Substitutions at the interface between a nanobody and a BrnT family toxin

The starting design is a 116-residue nanobody (VHH) that sits against a bacterial BrnT family toxin, reaching it with all three CDR loops and part of the framework. The structures described here are computational predictions, and every outcome is calculated from the modelled interface, not measured.

Target sequence: MRIRWHEPKRQQVLSQRQIDVAQLDELFELPYIEDQRNDDPEQYRVIGFAGGRLVSFIIEYREDQFGDFVWVVTAWHATLQEQRAYEREVY

Starting nanobody: QLQLVESGGGLVQAGGSMRLSCAASGSILVFPFGWHRQAPGKQRELVAAITGGFTEYDDSVKGRFTISRDNTKNTVYLQMNSLKVEDTAVYYCARRRPGSREYGYWGQGTQVTVSS

Predicted structure:
Amino acid sequence: MRIRWHEPKRQQVLSQRQIDVAQLDELFELPYIEDQRNDDPEQYRVIGFAGGRLVSFIIEYREDQFGDFVWVVTAWHATLQEQRAYEREVY
Amino acid sequence: QLQLVESGGGLVQAGGSMRLSCAASGSILVFPFGWHRQAPGKQRELVAAITGGFTEYDDSVKGRFTISRDNTKNTVYLQMNSLKVEDTAVYYCARRRPGSREYGYWGQGTQVTVSS
């Protein structure tokens, strides 16, 4: 699976929130939940474990000449409400 | 390995109701999930999707169909009310491939026939 990001944004999120958006691939290998955050641009929130912590990512599903990839917009540690939603759906 | 088995289809009169079930074996159902249908001579189309408690519906079925999930039974349902002849199709449950908008893990399908 191909995951891409804006590198300056990755460094900002890493320094401000101690989350590396490159770790999104770990989330997709474990149970996660997804909802649509925005229609234009089409953005989704995915909530799951990455780097040993429950994280929320904003992503876009994109395509280029090599096929589909996931574009990571940003990430944050799951809020209490997001953690409850995850627990309700997974456990 | 994920296996999906649909059940609950059959013949029903217009205006009637029917509930389809999609049982998953192997992997957990917490990934994005959808019901699709394919009518004779038509392309397969997404009917309803469920992700993390959020649901989406095709406009043609809004207010009539309800998608739901029972994690204790590892099962996704499609409740179909006020059925119309144009709802006649083979109904498939499917899961999205991780990190994709494409549905990749398909059941065998169950026939729904709505008679007037």

Numbering is sequential along each chain, not by an antibody scheme, and residues are the binder's unless assigned to the target. In CDR1, Val30 rests against target Pro31 and Val90, Phe31 against target Tyr32, and Pro32 against target Tyr32 and Glu34. In CDR2, Thr51 hydrogen-bonds to the backbone of target Glu34, the Gly53 backbone bonds to target Glu89, and Phe54 lies against target Asp35. Framework Asn71 bonds to the backbone of target Glu89. In CDR3, Arg96 and Arg101 form salt bridges with target Glu34 and Glu42, respectively, and both contact target Tyr61, while Glu102 lies near the like-charged target Asp68.

In a word, the prediction for Pro32Tyr + Thr51Asn is worse. The original residues both engage target Glu34, but the variant cannot be placed reliably on the target, so no new contacts are available to explain the decline. The starting design is kept.

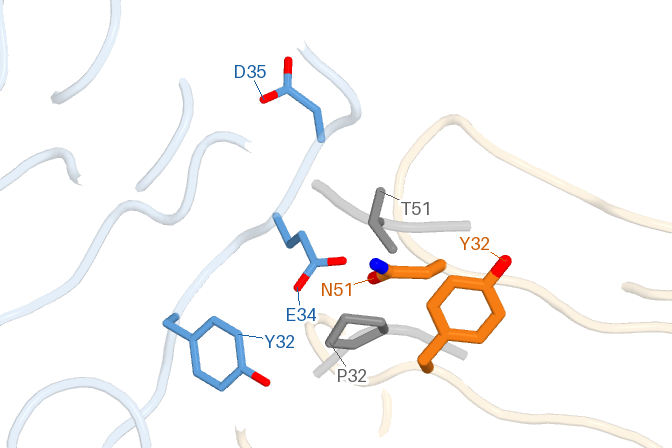
Pro32Tyr + Thr51Asn near target Tyr32, Glu34 and Asp35, with old side chains in gray, new ones in orange and target residues in blue. The close-ups each come from a single predicted structure, whose polar contacts are dashed; the text follows the consensus of the predictions, so the two can differ.

Arg101Lys produces tighter predicted binding. Lysine preserves the salt bridge with target Glu42 and the contact with target Tyr61, and adds a hydrogen bond to target Tyr44. Nearby, Pro98 comes to rest on target Phe28. The compact amine may fit among these tyrosines more easily than a broad guanidinium group, at least in this pose. The variant becomes the best design so far.

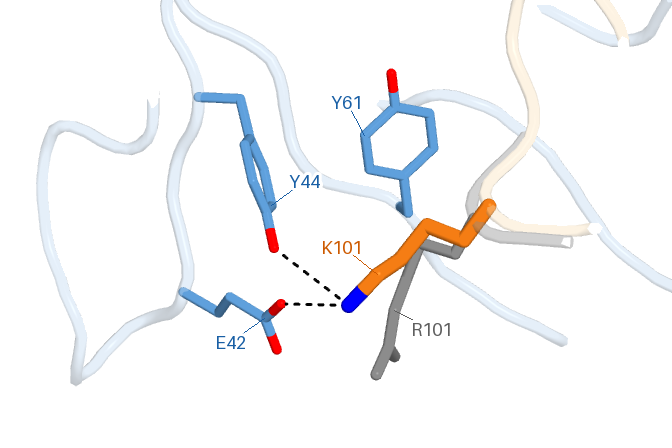
Arg101Lys with target Glu42, Tyr44 and Tyr61.

Thr51Ser + Gly53Pro improves modelled binding to the target. Serine contacts target Glu34 and bonds to its backbone just as threonine does. Proline, which has no amide hydrogen, replaces glycine's bond to target Glu89 with packing against target Ala85 and Glu89. Val30 also gains a main-chain hydrogen bond with target Tyr32, and Phe54 meets target Ile33. The added contacts plausibly outweigh the lost bond, though neither substitution can be credited alone. Both are carried forward.

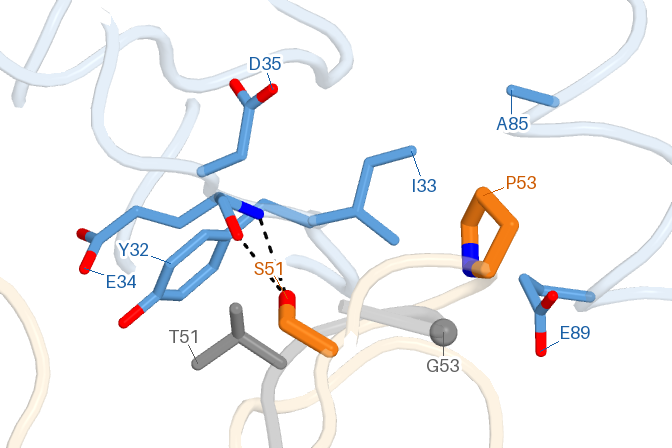
Thr51Ser + Gly53Pro with target Tyr32, Ile33, Glu34, Asp35, Ala85 and Glu89.

The binder with Phe31Leu is expected to bind about as avidly as the best design so far. Phenylalanine here spans target Leu30, Pro31 and Tyr32, whereas leucine reaches only the tyrosine. The ring's wider coverage therefore seems to contribute little. The substitution is not adopted on its own.

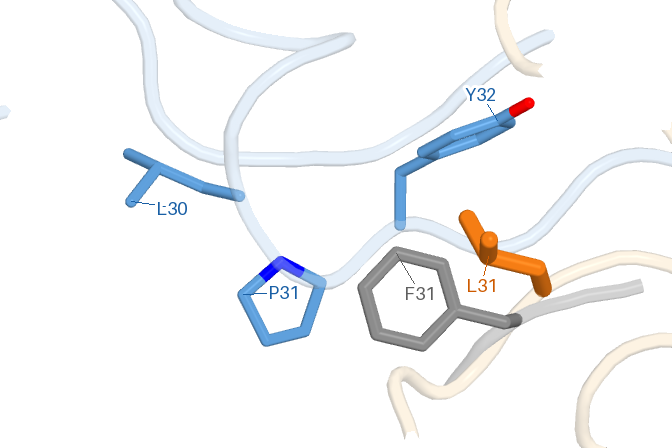
Phe31Leu with target Leu30, Pro31 and Tyr32.

For Phe31Leu + Pro32Leu, the computed verdict is beneficial. Leu31 lies against target Pro31 and Glu89, and Leu32 touches target Glu34 as well as target Tyr32, which proline already reached. Framework Arg69 gains a hydrogen bond to the backbone of target Glu89, and the Gly99 backbone gains one to target Tyr32, although Val30 loses its main-chain bond and some packing. Because Phe31Leu alone is neutral, the gain appears to depend on Pro32Leu, perhaps through a less constrained loop. Both substitutions are kept.

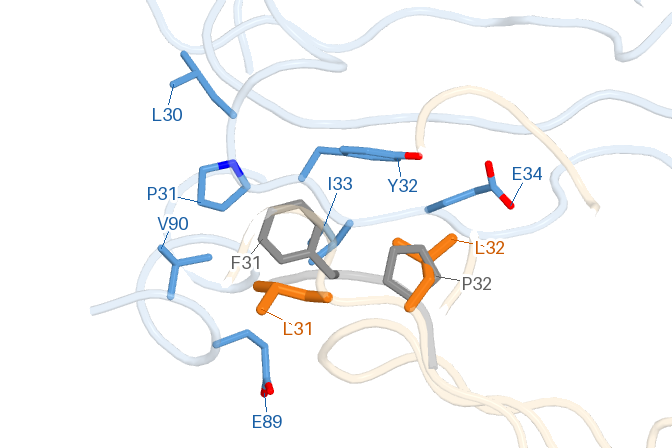
Phe31Leu + Pro32Leu with target Leu30 through Glu34, Glu89 and Val90.

Bearing Leu31Tyr + Phe54Lys, the binder is predicted to bind far less strongly. The tyrosine exchanges leucine's contacts for packing against target Ile33 and a bond to the backbone of target Glu34. Where Phe54 covered target Ile33, Glu34 and Asp35, lysine only grazes target Gln36. Ser51 packing and the Arg69 hydrogen bond also disappear. Uncovering this target strand is a likely cost, but the two effects cannot be separated, and the pair is discarded.

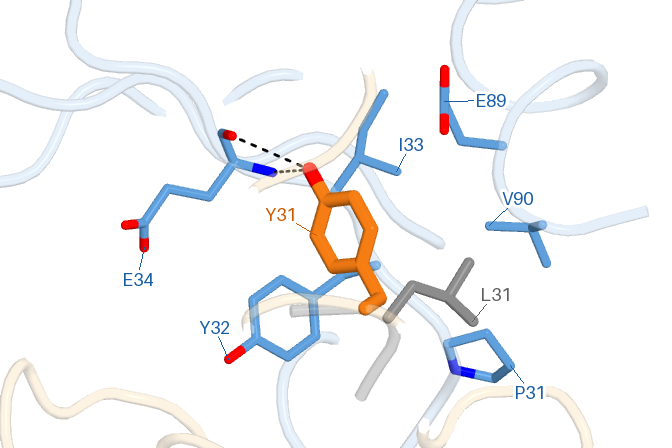
Leu31Tyr with target Pro31 through Glu34, Glu89 and Val90.

Put briefly, the prediction for Val30Lys + Gly99Trp is far worse. Val30 and Gly99 both engage target Tyr32 beforehand, through packing and a backbone hydrogen bond, respectively. The variant yields no dependable binding geometry, so any penalty from added charge or bulk remains conjecture. Neither change is kept.

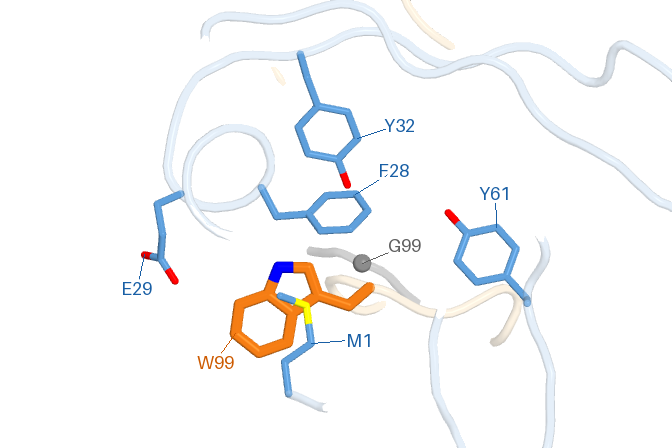
Gly99Trp with target Met1, Phe28, Glu29, Tyr32 and Tyr61.

Leu29Ser + Ser51Thr produces weaker computed binding. Leu29 skims the target from Glu29 to Tyr32, while Ser29 settles against target Pro31. Thr51 reproduces serine's interactions with target Glu34, and Pro53 gains contact with target Ile33. These contacts do not account for the decline. The best design so far is unchanged.

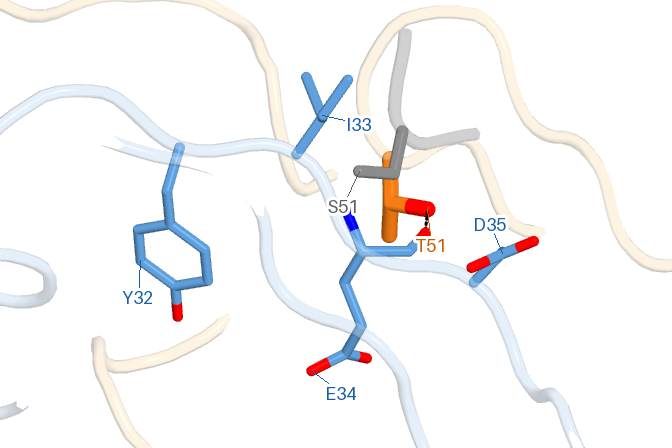
Ser51Thr with target Tyr32, Ile33, Glu34 and Asp35.

Lys101Arg scarcely moves predicted binding to the target. The restored arginine pairs with target Glu34 in place of target Glu42 and lies against target Tyr44 and Tyr61. One salt bridge apparently compensates for the other, suggesting that lysine's earlier advantage depends on the surrounding interface. Lys101 stays.

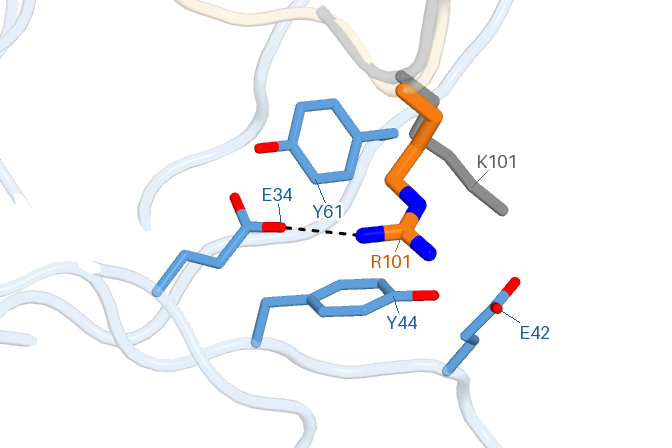
Lys101Arg with target Glu34, Glu42, Tyr44 and Tyr61.

The binder with Leu31Phe + Lys101Arg is expected to bind less avidly than the best design so far. Phenylalanine keeps leucine's contacts and adds target Val90 and a main-chain bond with target Tyr32. However, Pro53 and Arg69 lose their hold on target Glu89, and Arg101 touches target Tyr61 without forming a salt bridge. Since Lys101Arg alone is neutral, the larger ring or the combination may unsettle the neighboring contacts. The pair is set aside.

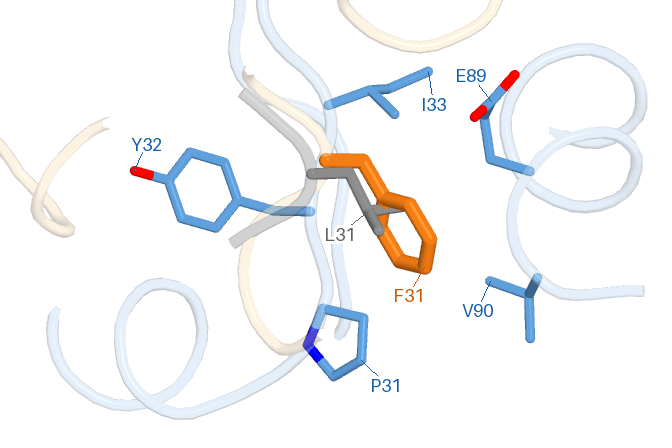
Leu31Phe with target Pro31, Tyr32, Ile33, Glu89 and Val90.

For Leu32Asn, the modelled effect is beneficial. Leucine leans on target Tyr32 and Glu34, whereas asparagine stays against the tyrosine and hydrogen-bonds to its backbone. Leu29 gains contact with target Val90 and Pro53 with target Ile33, while the bonds from Arg96 to target Tyr61 and from Gly99 to target Tyr32 are lost. An amide probably suits this site because it can satisfy a polar backbone group, which leucine's side chain cannot. Asn32 is carried forward.

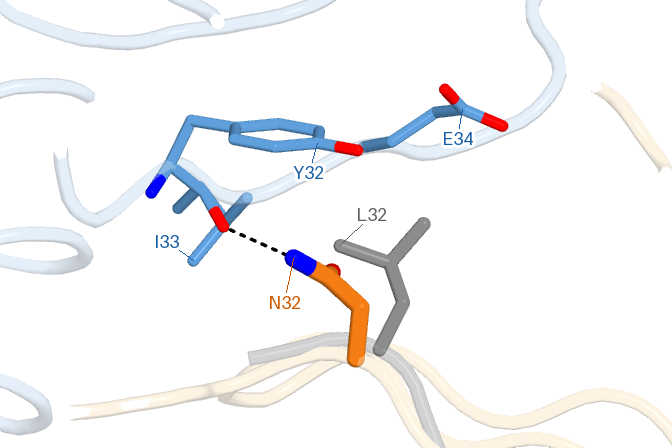
Leu32Asn with target Tyr32, Ile33 and Glu34.

Bearing Ser100Thr, the binder has essentially unchanged predicted affinity. Either side chain at this CDR3 position merely brushes target Tyr61, so the extra methyl group seems to have little to act on. Ser100 is retained.

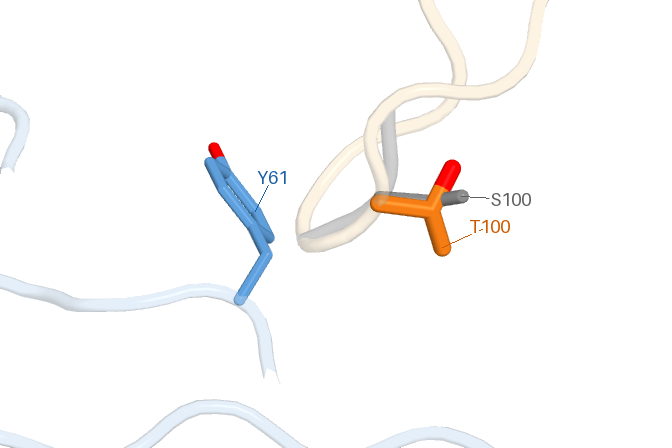
Ser100Thr beside target Tyr61.

In short, the computed outcome for Pro98Ile + Gly99Trp is far worse. Pro98 rests on target Phe28, and Gly99 lies just within reach of target Met1, Phe28, Tyr32, Tyr61 and Val70. No trustworthy pose emerges, as with the earlier Gly99Trp variant. Tryptophan may be too large for this spot, although it is not tested alone. Neither change is adopted.

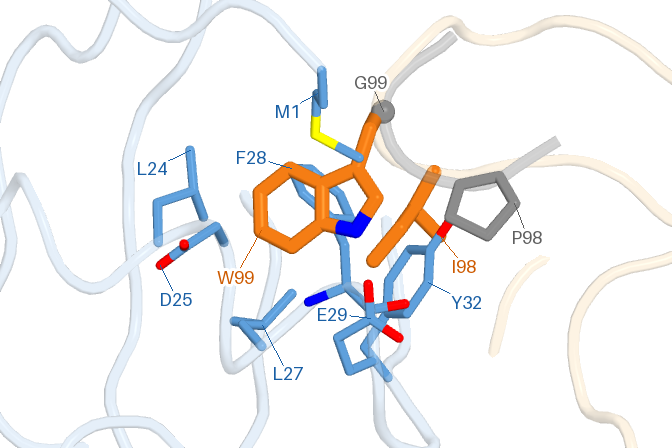
Pro98Ile + Gly99Trp, laid onto the earlier design's pose, with target residues including Met1, Phe28 and Tyr32.

Asn32Pro + Ser51Asn produces much weaker predicted binding. Proline gives up the bond to target Tyr32 and finds no stable contact, while Asn51 preserves serine's interactions with target Glu34. Leu29 and Leu31 lose packing, and new contacts from Val30 and Arg96 evidently do not compensate. The contacts point toward a disturbed CDR1, but Asn51 also appears in an earlier unfavorable pair and may contribute. The variant is discarded.

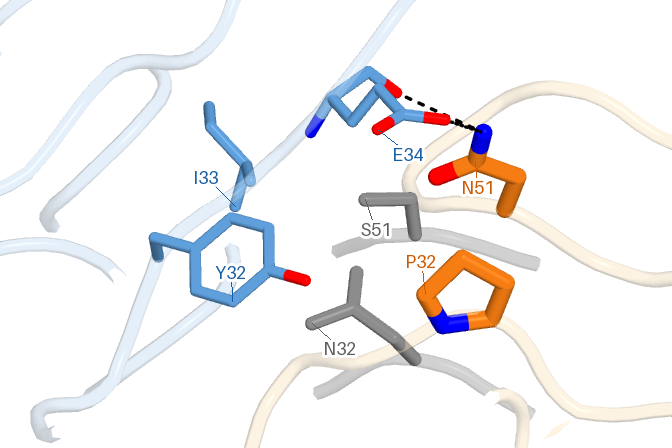
Asn32Pro + Ser51Asn with target Tyr32, Ile33 and Glu34.

Leu31Thr + Gly52Lys severely impairs modelled binding. Leu31 spans target Pro31, Ile33 and Glu89, but threonine reaches only the isoleucine. Lys52 forms a salt bridge with target Glu89, which glycine hardly contacted, and Arg96 regains its bond to target Tyr61. Meanwhile, the Asn32 hydrogen bond and some Leu29 and Ser51 packing vanish. A new charge pair apparently cannot make up for the poorer fit, and neither change is kept.

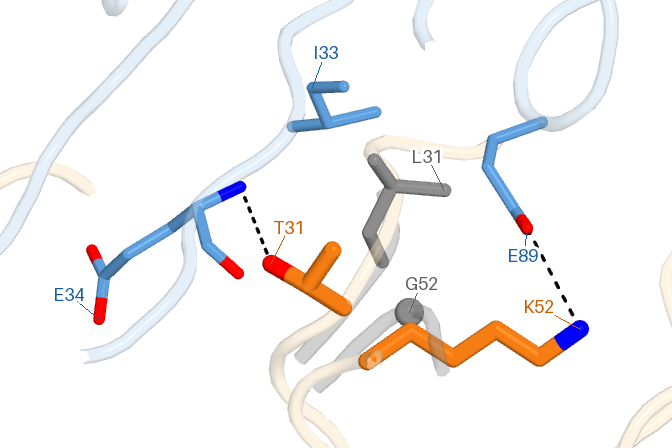
Leu31Thr + Gly52Lys, with the old binder laid onto the new pose, beside target Ile33, Glu34 and Glu89.

The binder with Pro98Asn is expected to bind far less avidly than the best design so far. Asparagine maintains contact with target Phe28, bonds to its backbone and also touches target Tyr32. Gly99 regains its bond to that tyrosine, while Asn32 loses its packing there. The contacts do not explain so large a decline; proline's rigidity may help to shape CDR3. Pro98 stays.

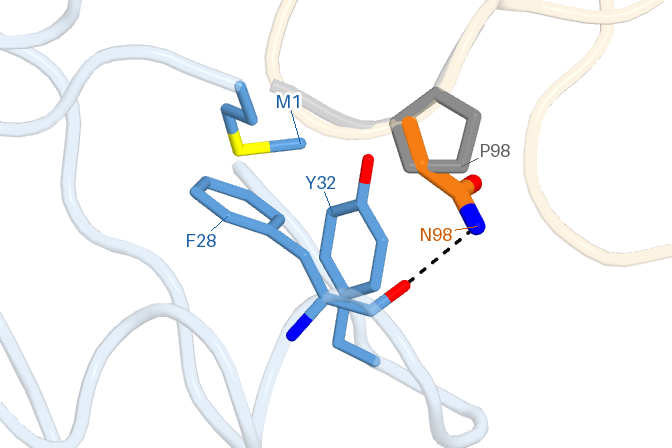
Pro98Asn with target Met1, Phe28 and Tyr32.

For Ser51Asp, the computed verdict is strongly detrimental. Aspartate still touches target Glu34 but no longer bonds to its backbone. Leu29 also leaves target Pro31, and Asn71 loses a bond to the backbone of target Arg88. A likely reason is that a carboxylate cannot donate a hydrogen bond as the hydroxyl can, and it places negative charge beside a glutamate. Ser51 is retained.

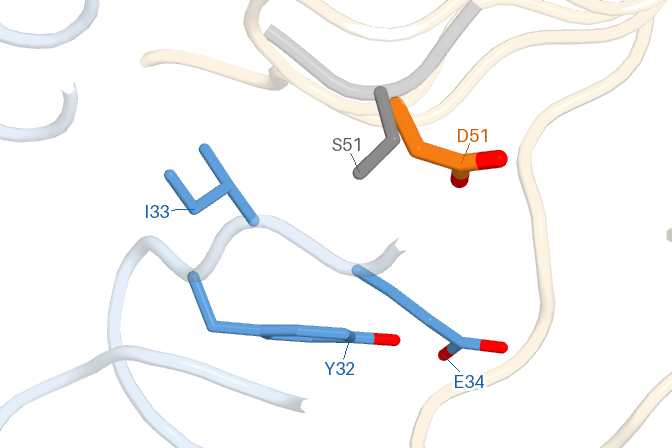
Ser51Asp with target Tyr32, Ile33 and Glu34.

Bearing Asn32Val + Pro53Arg, the binder is predicted to bind much less strongly. Valine forfeits asparagine's interactions with target Tyr32 and makes only glancing contact with target Glu34. Arginine abandons proline's seat on target Ile33 and Glu89 and approaches the positively charged target Arg88. Leu29, Leu31 and Phe54 also lose contacts. The missing hydrogen bond and charge repulsion could both contribute, and the pair is not adopted.

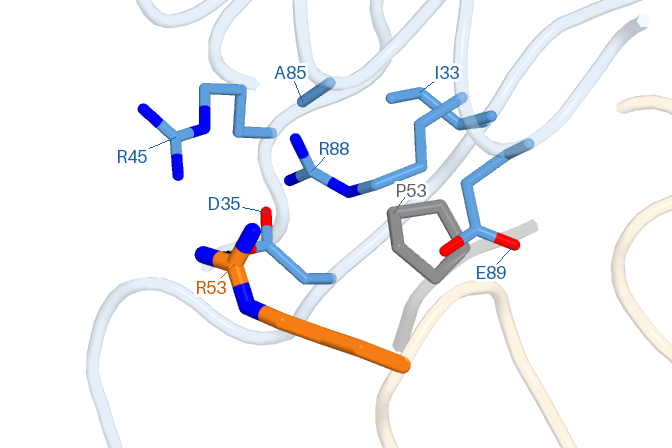
Pro53Arg with target Ile33, Asp35, Arg45, Ala85, Arg88 and Glu89.

The best design overall is the one obtained with Leu32Asn. Relative to the start it carries Phe31Leu + Pro32Asn + Thr51Ser + Gly53Pro + Arg101Lys. Its predicted binding is far better, and its interface is modelled with confidence.

Final nanobody: QLQLVESGGGLVQAGGSMRLSCAASGSILVLNFGWHRQAPGKQRELVAAISGPFTEYDDSVKGRFTISRDNTKNTVYLQMNSLKVEDTAVYYCARRRPGSKEYGYWGQGTQVTVSS

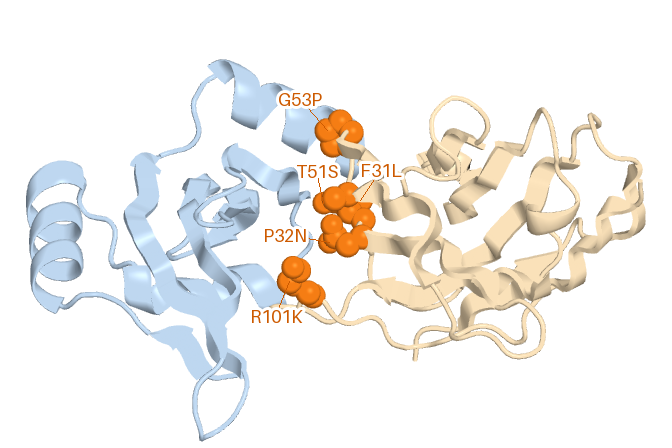
The final complex, with the target in pale blue, the binder in pale orange and side chains that differ from the start as orange spheres.

The predictions favor a binder that hydrogen-bonds to the backbone of target Tyr32 and Glu34, using an amide at position 32 and a small hydroxyl side chain at 51. Around these bonds they favor nonpolar packing, with Leu29, Leu31, Pro53 and Phe54 covering target Pro31, the adjoining strand and the helix that bears target Glu89 and Val90. Framework Arg69 and Asn71 add polar contacts to that helix. In CDR3 they favor proline at 98 against target Phe28, with positive side chains at 96 and 101 facing target Glu34 and Glu42, while position 100 accepts serine or threonine. The clearest changes to avoid are aspartate at 51 and asparagine at 98. On the weaker evidence of paired substitutions, the predictions also disfavor tryptophan at 99, long basic side chains at 52 to 54, and exchanging Asn32 for a side chain that cannot bond to the target backbone.